User: How can an antibody grip a helical surface where oily and aromatic side chains lie among charged ones? It has to cover the former without stranding the latter away from water. My target is a prophage protein from Enterobacteriaceae, and my binder is an antibody Fv.

Target: MTLKIFLLLIVKMGGVMRDDRFNSLKQEFPGVPDDAADALSSMPELIRAAFFLLSTREYKSTGLDVLNIAADYAEYVAEARYRRKFPEDVSHA

Starting design: VH: EVQLVQSGAEVKKPGASVKVSCKASGYIFTSYIMHWVRQAPGQGLEWIGGILPLVNVPVYRRKFQGRVTMTADTSTSTVYMELSSLRSEDTAVYYCARFNFSGSNAFDYWGQGTLVTVSS VL: DVQVTQSPSSLSASVGDRVTITCRSSQSILSSDGNSYLSWYLHKPGKAPQLLIYEASNRASGVPDRFSGSGSGTDFTLTISSLQPEDFATYYCQQLIAGEITFGQGTKVEIK

Modelled complex:
């Protein structure tokens, strides 16, 4: 098994994000910090803001949306960090 | 240092609209709901609503639903509140304020206020 | 809709006086975690409100220890142990429950 085939298997099994998914997420978060320290420091506030919305009569669905977006934000930042650390591993589409 | 700097005073006629801005600095702007609170002359503080800039998603107090629009511009760290169909009872000082859900569970930082006067 | 009522609506006091302001909620605001999310603010004309007390009894950063808060559930108190010249202002309580943010009507503390 060549090194290239082995690396492709790791990428496929490791759940590395496709370029189209990453670009979609990036467009969702314009002007938003993409470094892990800033993102991690933001997560408690985002989650608790979502709980505030979930406790309302009129904005429960918005609270669920904020939780989904917080998860997408965490995924985006994790992938952005990976791409900066390992630029040679990012596939070209 | 956290700072919230608001746009200047406005004079409007009944039926018009007003748009007030609040520029934030010194913290991660996108992750905190920015709220708006007003005080009419001789009256107490009144919560209007807020917006989460990360997703540009507002929450409005029911009383203001349909007349208020809040937006956020993450590139300038600025929140806007627009109030339409103005009446004389909308004359007030309008404050933006950051609510800290993960800490104090209170409004920990406030803008300097923007006087909006609605008169014929 | 949970309502919050402050008393008195105004009071006159001298420097050095002990001042007590009460805030009463129309129903309990005690959260399932055992906290009452009740805050106190100081507000002077021409200035932004200033957070004094959060979660009923915790002083905000930089707030002098002459300010204290107490209470749980429905009845809350702000106490100023020895009034200073800079303390003449209007004080507001504010509650957070079930996604609602509600202020009391305010208490104006005036110089005697």
């Amino acid at each position: 098994m060549t090194l290239k085939i082995f690396l492709l298997l790791i990428v496929k099994m490791g759940g590395v994000m496709r370029d189209d998914r990453f670009n979609s997420l990036k467009q969702e978060f314009p002007g938003v910090p993409d470094d892990a320290a800033d993102a991690l420091s933001s997560m408690p506030e985002l989650i608790r803001a979502a709980f505030f919305l979930l406790s309302t009569r009129e904005y429960k669905s918005t609270g669920l949306d904020v939780l989904n977006i917080a998860a997408d934000y965490a995924e985006y930042v994790a992938e952005a960090r990976y791409r900066r650390k390992f630029p040679e591993d990012v596939s070209h589409a | 240092e956290v700072q919230l700097v608001q746009s200047g005073a406005e004079v409007k006629k009944p039926g018009a609209s007003v748009k007030v801005s609040c520029k934030a600095s010194g913290y991660i702007f996108t992750s905190y709901i920015m709220h708006w609170v007003r005080q009419a002359p001789g009256q107490g503080l009144e919560w209007i609503g807020g917006i989460l800039p990360l997703v540009n998603v507002p929450v409005y107090r029911r009383k203001f639903q349909g007349r208020v629009t809040m937006t956020a511009d993450t590139s300038t760290s600025t929140v806007y509140m627009e109030l339409s169909s103005l009446r004389s009872e909308d004359t007030a000082v309008y404050y933006c304020a950051r609510f800290n859900f993960s800490g104090s569970n209170a409004f920990d930082y406030w803008g300097q206020g923007t006087l909006v006067t609605v008169s014929s | 809709d949970v309502q919050v009522t402050q008393s008195p609506s105004s009071l006159s006091a001298s420097v050095g006086d002990r001042v007590t302001i009460t805030c009463r909620s129309s129903q309990s605001i005690l959260s399932s975690d055992g906290n009452s999310y009740l805050s106190w603010y100081l507000h002077k004309p021409g200035k932004a409100p200033q957070l004094l007390i959060y979660e009923a009894s915790n002083r905000a950063s930089g707030v002098p220890d002459r300010f204290s808060g107490s209470g749980s559930g429905t009845d809350f108190t702000l106490t100023i142990s020895s009034l200073q010249p800079e303390d003449f202002a209007t004080y507001y309580c504010q509650q957070l429950i079930a996604g609602e943010i509600t202020f009391g009507q305010g208490t104006k503390v005036e110089i005697k």

Model: We can approach that by comparing each mutant with the current lead, the best design so far. Every structure and outcome here is computed, and nothing is measured. Binder residues carry the label VH or VL, and unlabelled residues belong to the target. Numbering runs sequentially along each chain and follows no antibody scheme.

User: What does VL G99→T do to the starting design?

Model: It comes out behind in the prediction. This CDR-L3 glycine only grazes target F52, S55 and T56. The mutant cannot be placed reliably, so its contacts are unknown. A branched side chain may crowd the target, or the loop may need glycine's flexibility.

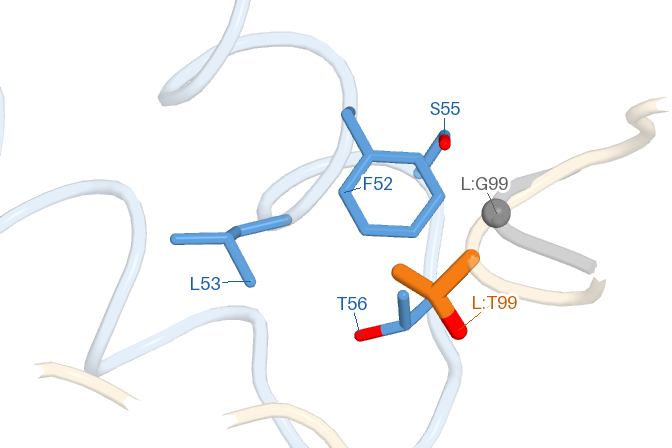
VL G99→T is laid onto the earlier design's pose near F52, L53, S55 and T56, with the old residue gray, the new one orange and the target blue. Each close-up shows one of several predicted models, with close polar atoms joined by dashes; the discussion ignores those that don't recur across predictions.

User: What about VH S31→Y together with VH F101→M?

Model: That pair falls far behind in the prediction. In CDR-H1, VH S31 hydrogen-bonds to S42 and touches L46. In CDR-H3, VH F101 lies against E45, R48, A49 and F52, and its backbone hydrogen-bonds to E45. No dependable pose emerges for the mutant. Enlarging the serine or removing the phenylalanine ring could each hurt, and the pair cannot separate the two effects.

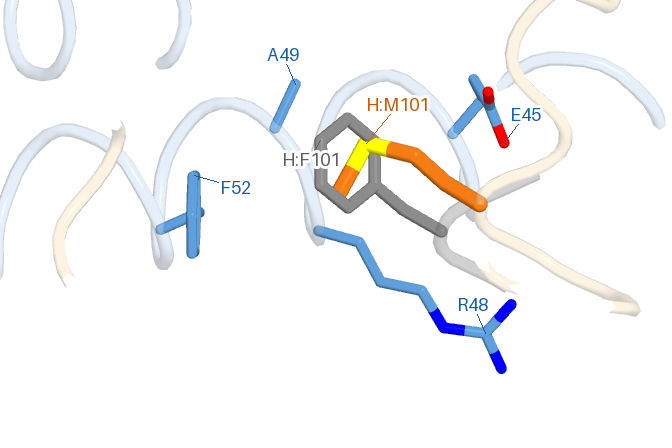
VH F101→M is shown with target E45, R48, A49 and F52.

User: How does VL G99→K fare?

Model: The prediction puts it far behind. A long, positively charged side chain replaces the glycine beside F52, S55 and T56, and the complex has no trustworthy model. Since threonine also loses, the likely lesson is that this spot has little tolerance for a side chain.

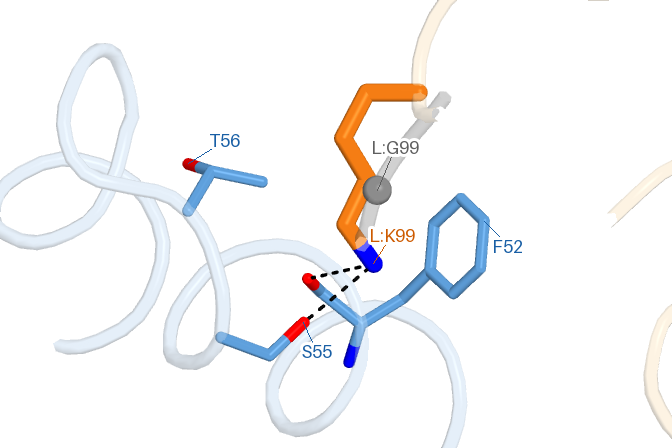
VL G99→K appears beside target F52, S55 and T56.

User: And VH L52→I?

Model: It comes out far behind in the prediction. This CDR-H2 leucine rests against the hydrophobic L46 and V66, while the mutant's placement is uncertain. Isoleucine is equally large and similarly oily but branches nearer the backbone, which suggests that shape matters here.

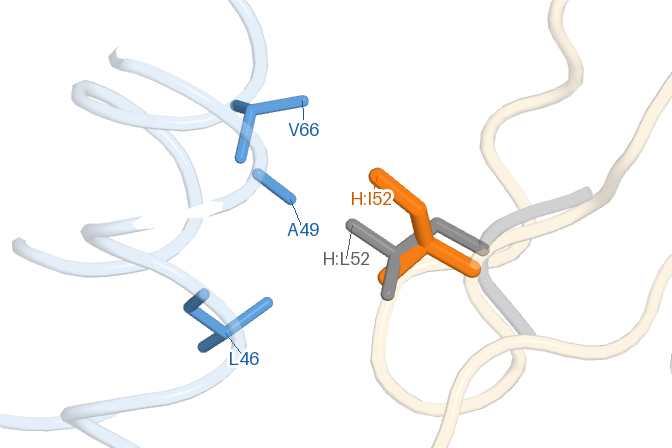
VH L52→I is drawn with target L46, A49 and V66.

User: What happens with VH I28→L plus VH S31→R?

Model: This mutant lands behind in the prediction. Both positions are in CDR-H1, where VH I28 touches D38 and VH S31 makes its hydrogen bond to S42. Arginine may fit poorly in the serine's place, but without a reliable pose, and with both changed at once, neither substitution can be singled out.

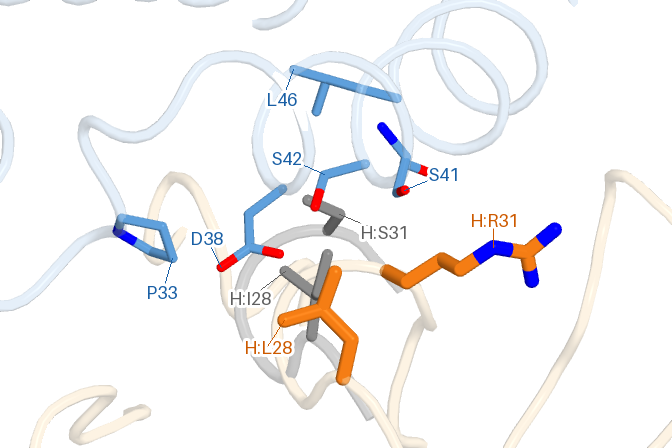
VH S31→R and VH I28→L are shown with target P33, D38, S41, S42 and L46.

User: What is the effect of VH P58→V?

Model: It comes out about level in the prediction. Proline and valine alike only brush Y59 from this CDR-H2 position, so the proline ring seems dispensable. Elsewhere, VH S31 loses contact with L46. The starting design remains the current lead.

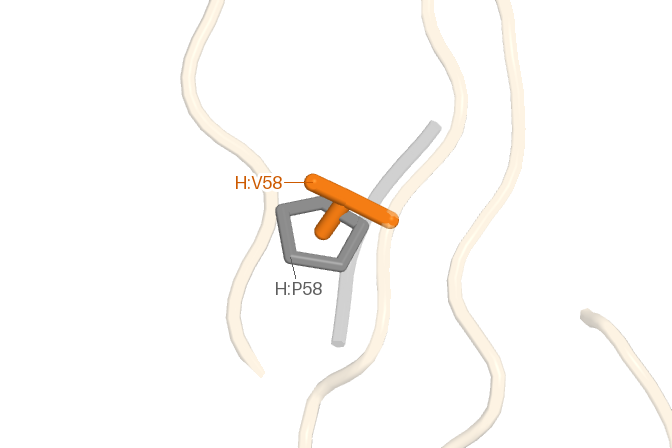
VH P58→V is shown with no target residue close enough to draw.

User: Suppose VH I33→F is combined with VH L54→M.

Model: The pair comes out ahead in the prediction and becomes the current lead. In CDR-H1, VH I33 touches A49 and F52, whereas the phenylalanine touches A49 and L53. In CDR-H2, methionine keeps the leucine's contacts with F29, V32, L46 and I69 and also reaches Y73. Its flexible, unbranched chain plausibly suits this hydrophobic cluster, though either substitution could supply the gain. Around them, VH T74 picks up G31, while VH S31 loses L46, VH W47 loses F52 and VH V57 loses T62.

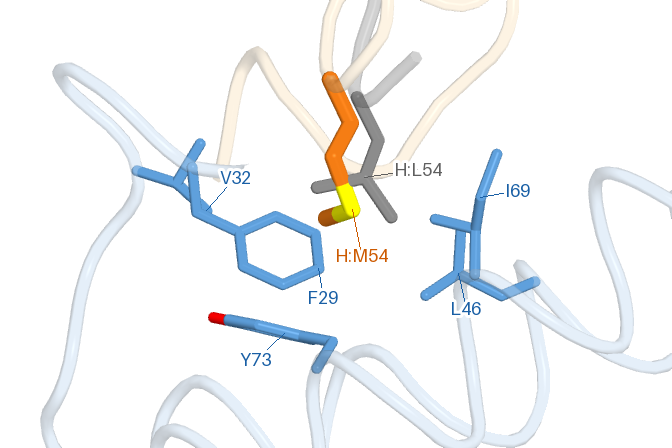
VH L54→M is drawn among target F29, V32, L46, I69 and Y73.

User: With those two carried forward, what does VH F99→D do?

Model: In the prediction it drops behind the current lead. Either residue at this CDR-H3 position has only marginal contact with E45. Small shifts elsewhere, such as VH F33 gaining F52 and VH T74 losing G31, do not explain the result. Aspartate may repel E45, or the ring may support the loop from within.

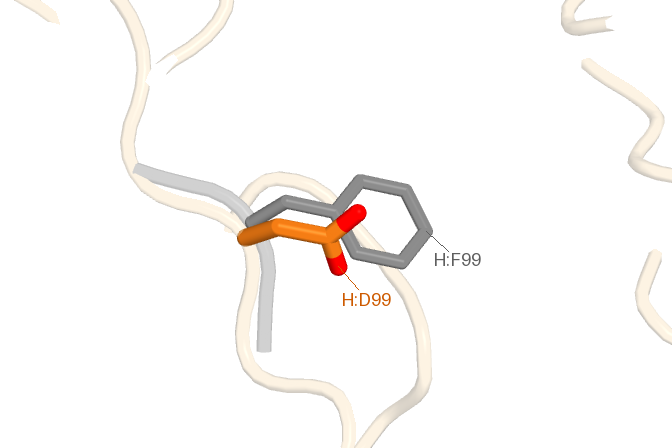
VH F99→D appears without target residues, none being near enough to draw.

User: How about VH V59→F?

Model: This one moves ahead in the prediction and joins the current lead. The valine, in CDR-H2, reaches only target Y59, while phenylalanine spans F52, L53 and Y59. The larger ring probably covers hydrophobic surface that valine leaves open. Nearby, VH W47 gains Y59 and VL I101 gains F52, although VH F33 gives up L53.

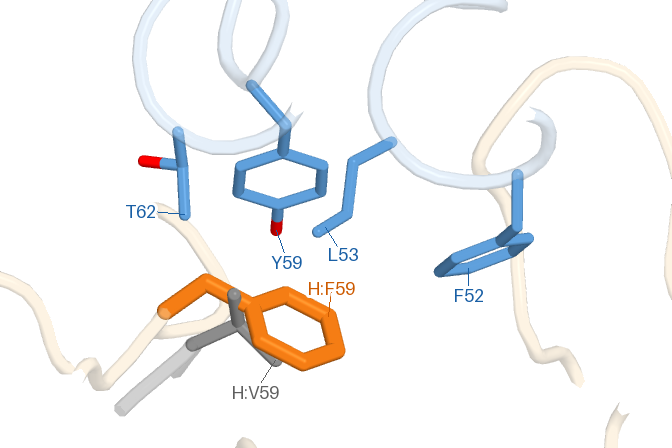
VH V59→F is shown with target F52, L53, Y59 and T62.

User: Where does VH N100→D land?

Model: It lands far behind in the prediction. The CDR-H3 asparagine only skims E45, and the mutant yields no convincing complex. Aspartate has nearly the same shape, so repulsion from E45 is a reasonable guess, as is the loss of an amide that helps organize the loop.

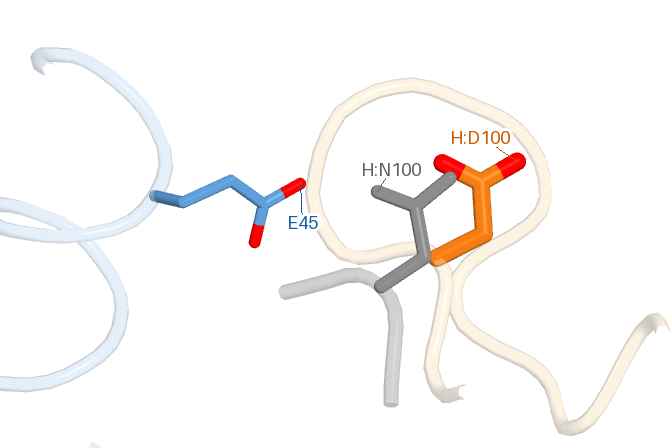
VH N100→D is drawn beside target E45.

User: What does VH L52→V give?

Model: The mutant trails far behind in the prediction. There is no reliable pose to inspect, but valine may be too short to reach L46 and V66 as leucine does. Like isoleucine, it also branches right beside the backbone, which may be their shared problem.

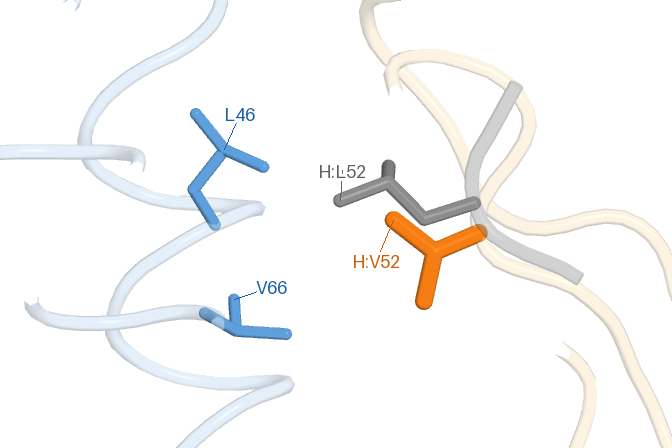
VH L52→V appears with target L46 and V66.

User: And VH F101→V on its own?

Model: It comes out far behind in the prediction. Valine still meets E45, R48, A49 and F52 and keeps the backbone hydrogen bond to E45, but it presumably covers that stretch of helix much less fully than a broad ring. The surroundings shift too: VH W47 loses Y59, VH V55 loses F29 and VL I101 loses F52, while VH F33 gains F52 and L53 and VH Q65 hydrogen-bonds to Y59.

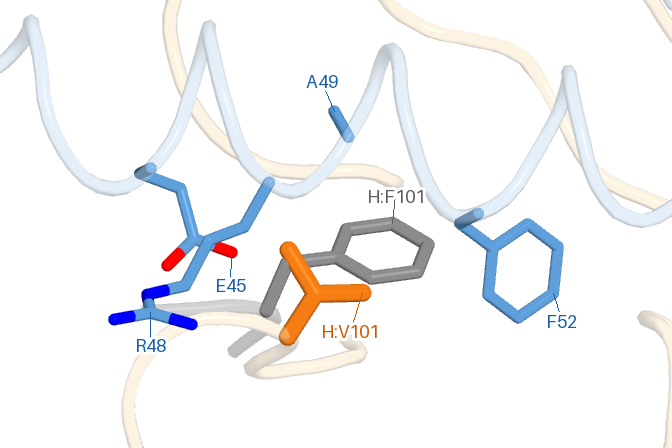
VH F101→V is shown against target E45, R48, A49 and F52.

User: What comes of VH S31→H?

Model: The prediction has it roughly even with the current lead, so serine stays. Histidine trades the hydrogen bond with S42 for bonds to Y73 and the backbone of D38, and it lies against P33, S42 and Y73. VL G99 also gains a backbone hydrogen bond with F52. However, VH L52 loses V66, VH M54 loses I69 and VH T74 loses G31, so gains and losses may cancel.

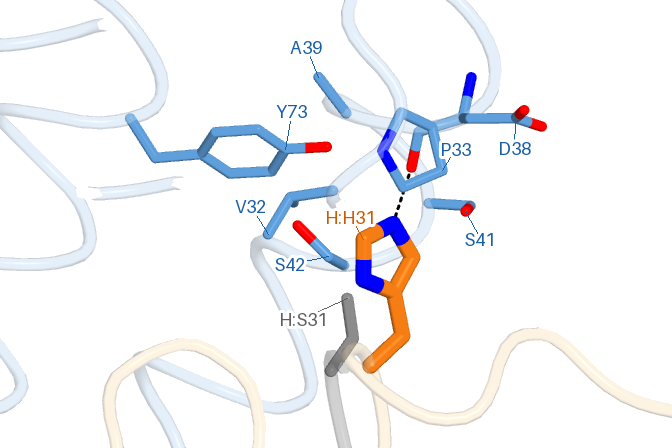
VH S31→H is drawn with target V32, P33, D38, A39, S41, S42 and Y73.

User: How does VH L52→M with VH N100→Y compare?

Model: Together they finish far behind in the prediction. Methionine keeps L46 and V66 and adds I69, while tyrosine, like asparagine, hardly reaches E45. Meanwhile VH M54 loses I69, VH T74 loses G31 and VH S102 no longer nestles against E45. The new side chains may displace their neighbours, but the cost cannot be assigned to either alone.

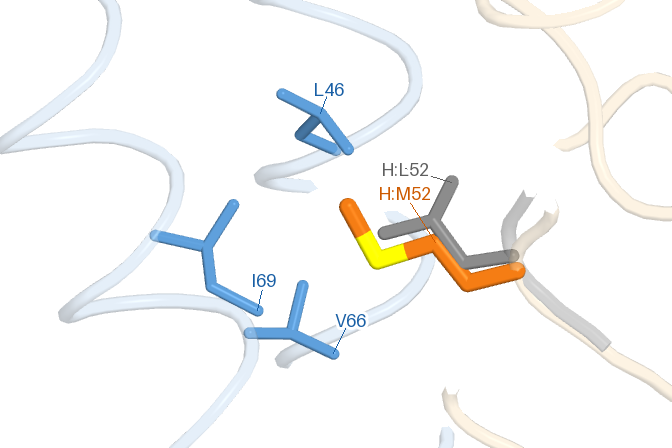
VH L52→M is shown with target L46, V66 and I69.

User: What about VH V55→N?

Model: It comes out ahead in the prediction and is kept in the current lead. The CDR-H2 valine touches F29 and I69, whereas asparagine retains only I69, and elsewhere VL A98 gains contact with S55. These contacts do not clearly explain the gain. Perhaps a polar amide is more comfortable at the rim of the hydrophobic patch, where water can reach it.

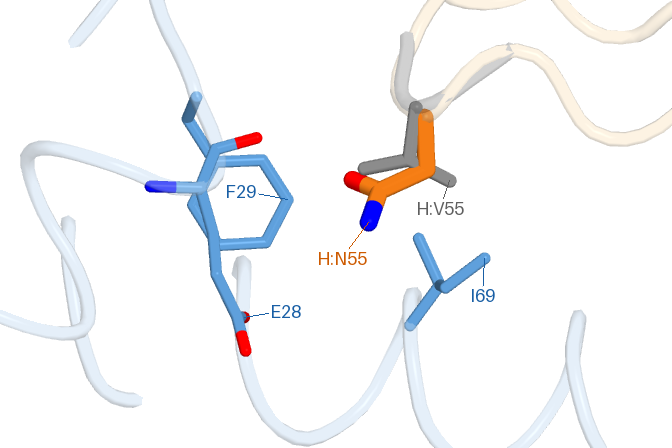
VH V55→N appears near target E28, F29 and I69.

User: And VH M54→F?

Model: The prediction places it far behind, so methionine stays. Phenylalanine keeps F29, V32, I69 and Y73 but loses L46. VH T74 also parts from G31, and VL A98 from S55. A rigid ring apparently cannot settle into the cluster as methionine and leucine do, both of which reach L46.

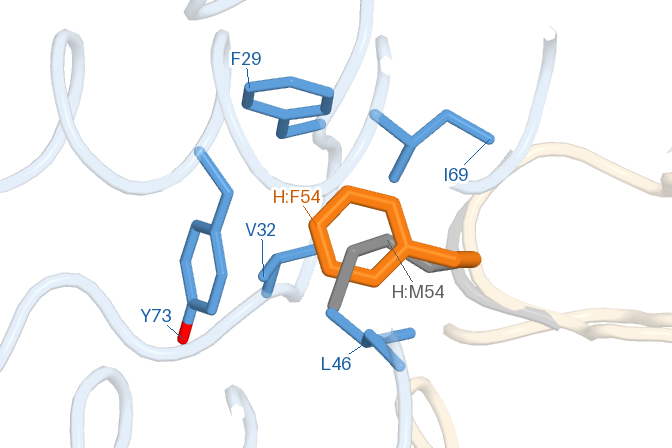
VH M54→F is drawn among target F29, V32, L46, I69 and Y73.

User: Which design is best overall?

Model: It is the one carrying VH I33→F, VH L54→M, VH V55→N and VH V59→F. It comes out far ahead of the starting design in the prediction, and its interface is modelled with confidence.

Final design: VH: EVQLVQSGAEVKKPGASVKVSCKASGYIFTSYFMHWVRQAPGQGLEWIGGILPMNNVPFYRRKFQGRVTMTADTSTSTVYMELSSLRSEDTAVYYCARFNFSGSNAFDYWGQGTLVTVSS VL: DVQVTQSPSSLSASVGDRVTITCRSSQSILSSDGNSYLSWYLHKPGKAPQLLIYEASNRASGVPDRFSGSGSGTDFTLTISSLQPEDFATYYCQQLIAGEITFGQGTKVEIK

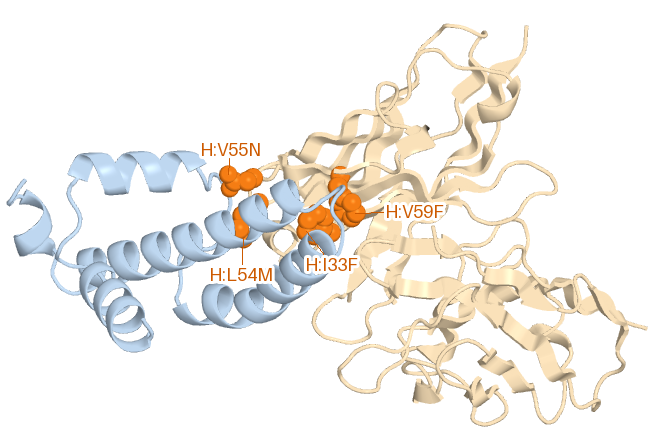
The whole final complex is shown with the target pale blue, the binder pale orange and the side chains that differ from the start as orange spheres.

User: So what does this target want from a binder?

Model: The predictions favor closely fitted hydrophobic side chains, mostly from VH. These are leucine at VH 52 against L46 and V66, a flexible methionine at VH 54 among F29, V32, L46, I69 and Y73, and aromatic rings at VH 59 and VH 101 around F52. Phenylalanine at VH 33 meets A49, L53 and V66, though its benefit is seen only together with VH M54.

Around that core, they favor asparagine at VH 55 and glycine at VL 99, and they accept serine or histidine at VH 31. The final model also has hydrogen bonds to E45 from VH S102 and the VH F101 backbone, plus a salt bridge between VH R62 and E58, though no mutant isolates their value.

The predictions argue against branching next to the backbone at VH 52, phenylalanine at VH 54, shrinking VH 101 to valine, added bulk at VL 99, and aspartate at VH 99 or VH 100 near E45. Even positions with very little target contact can be costly to change.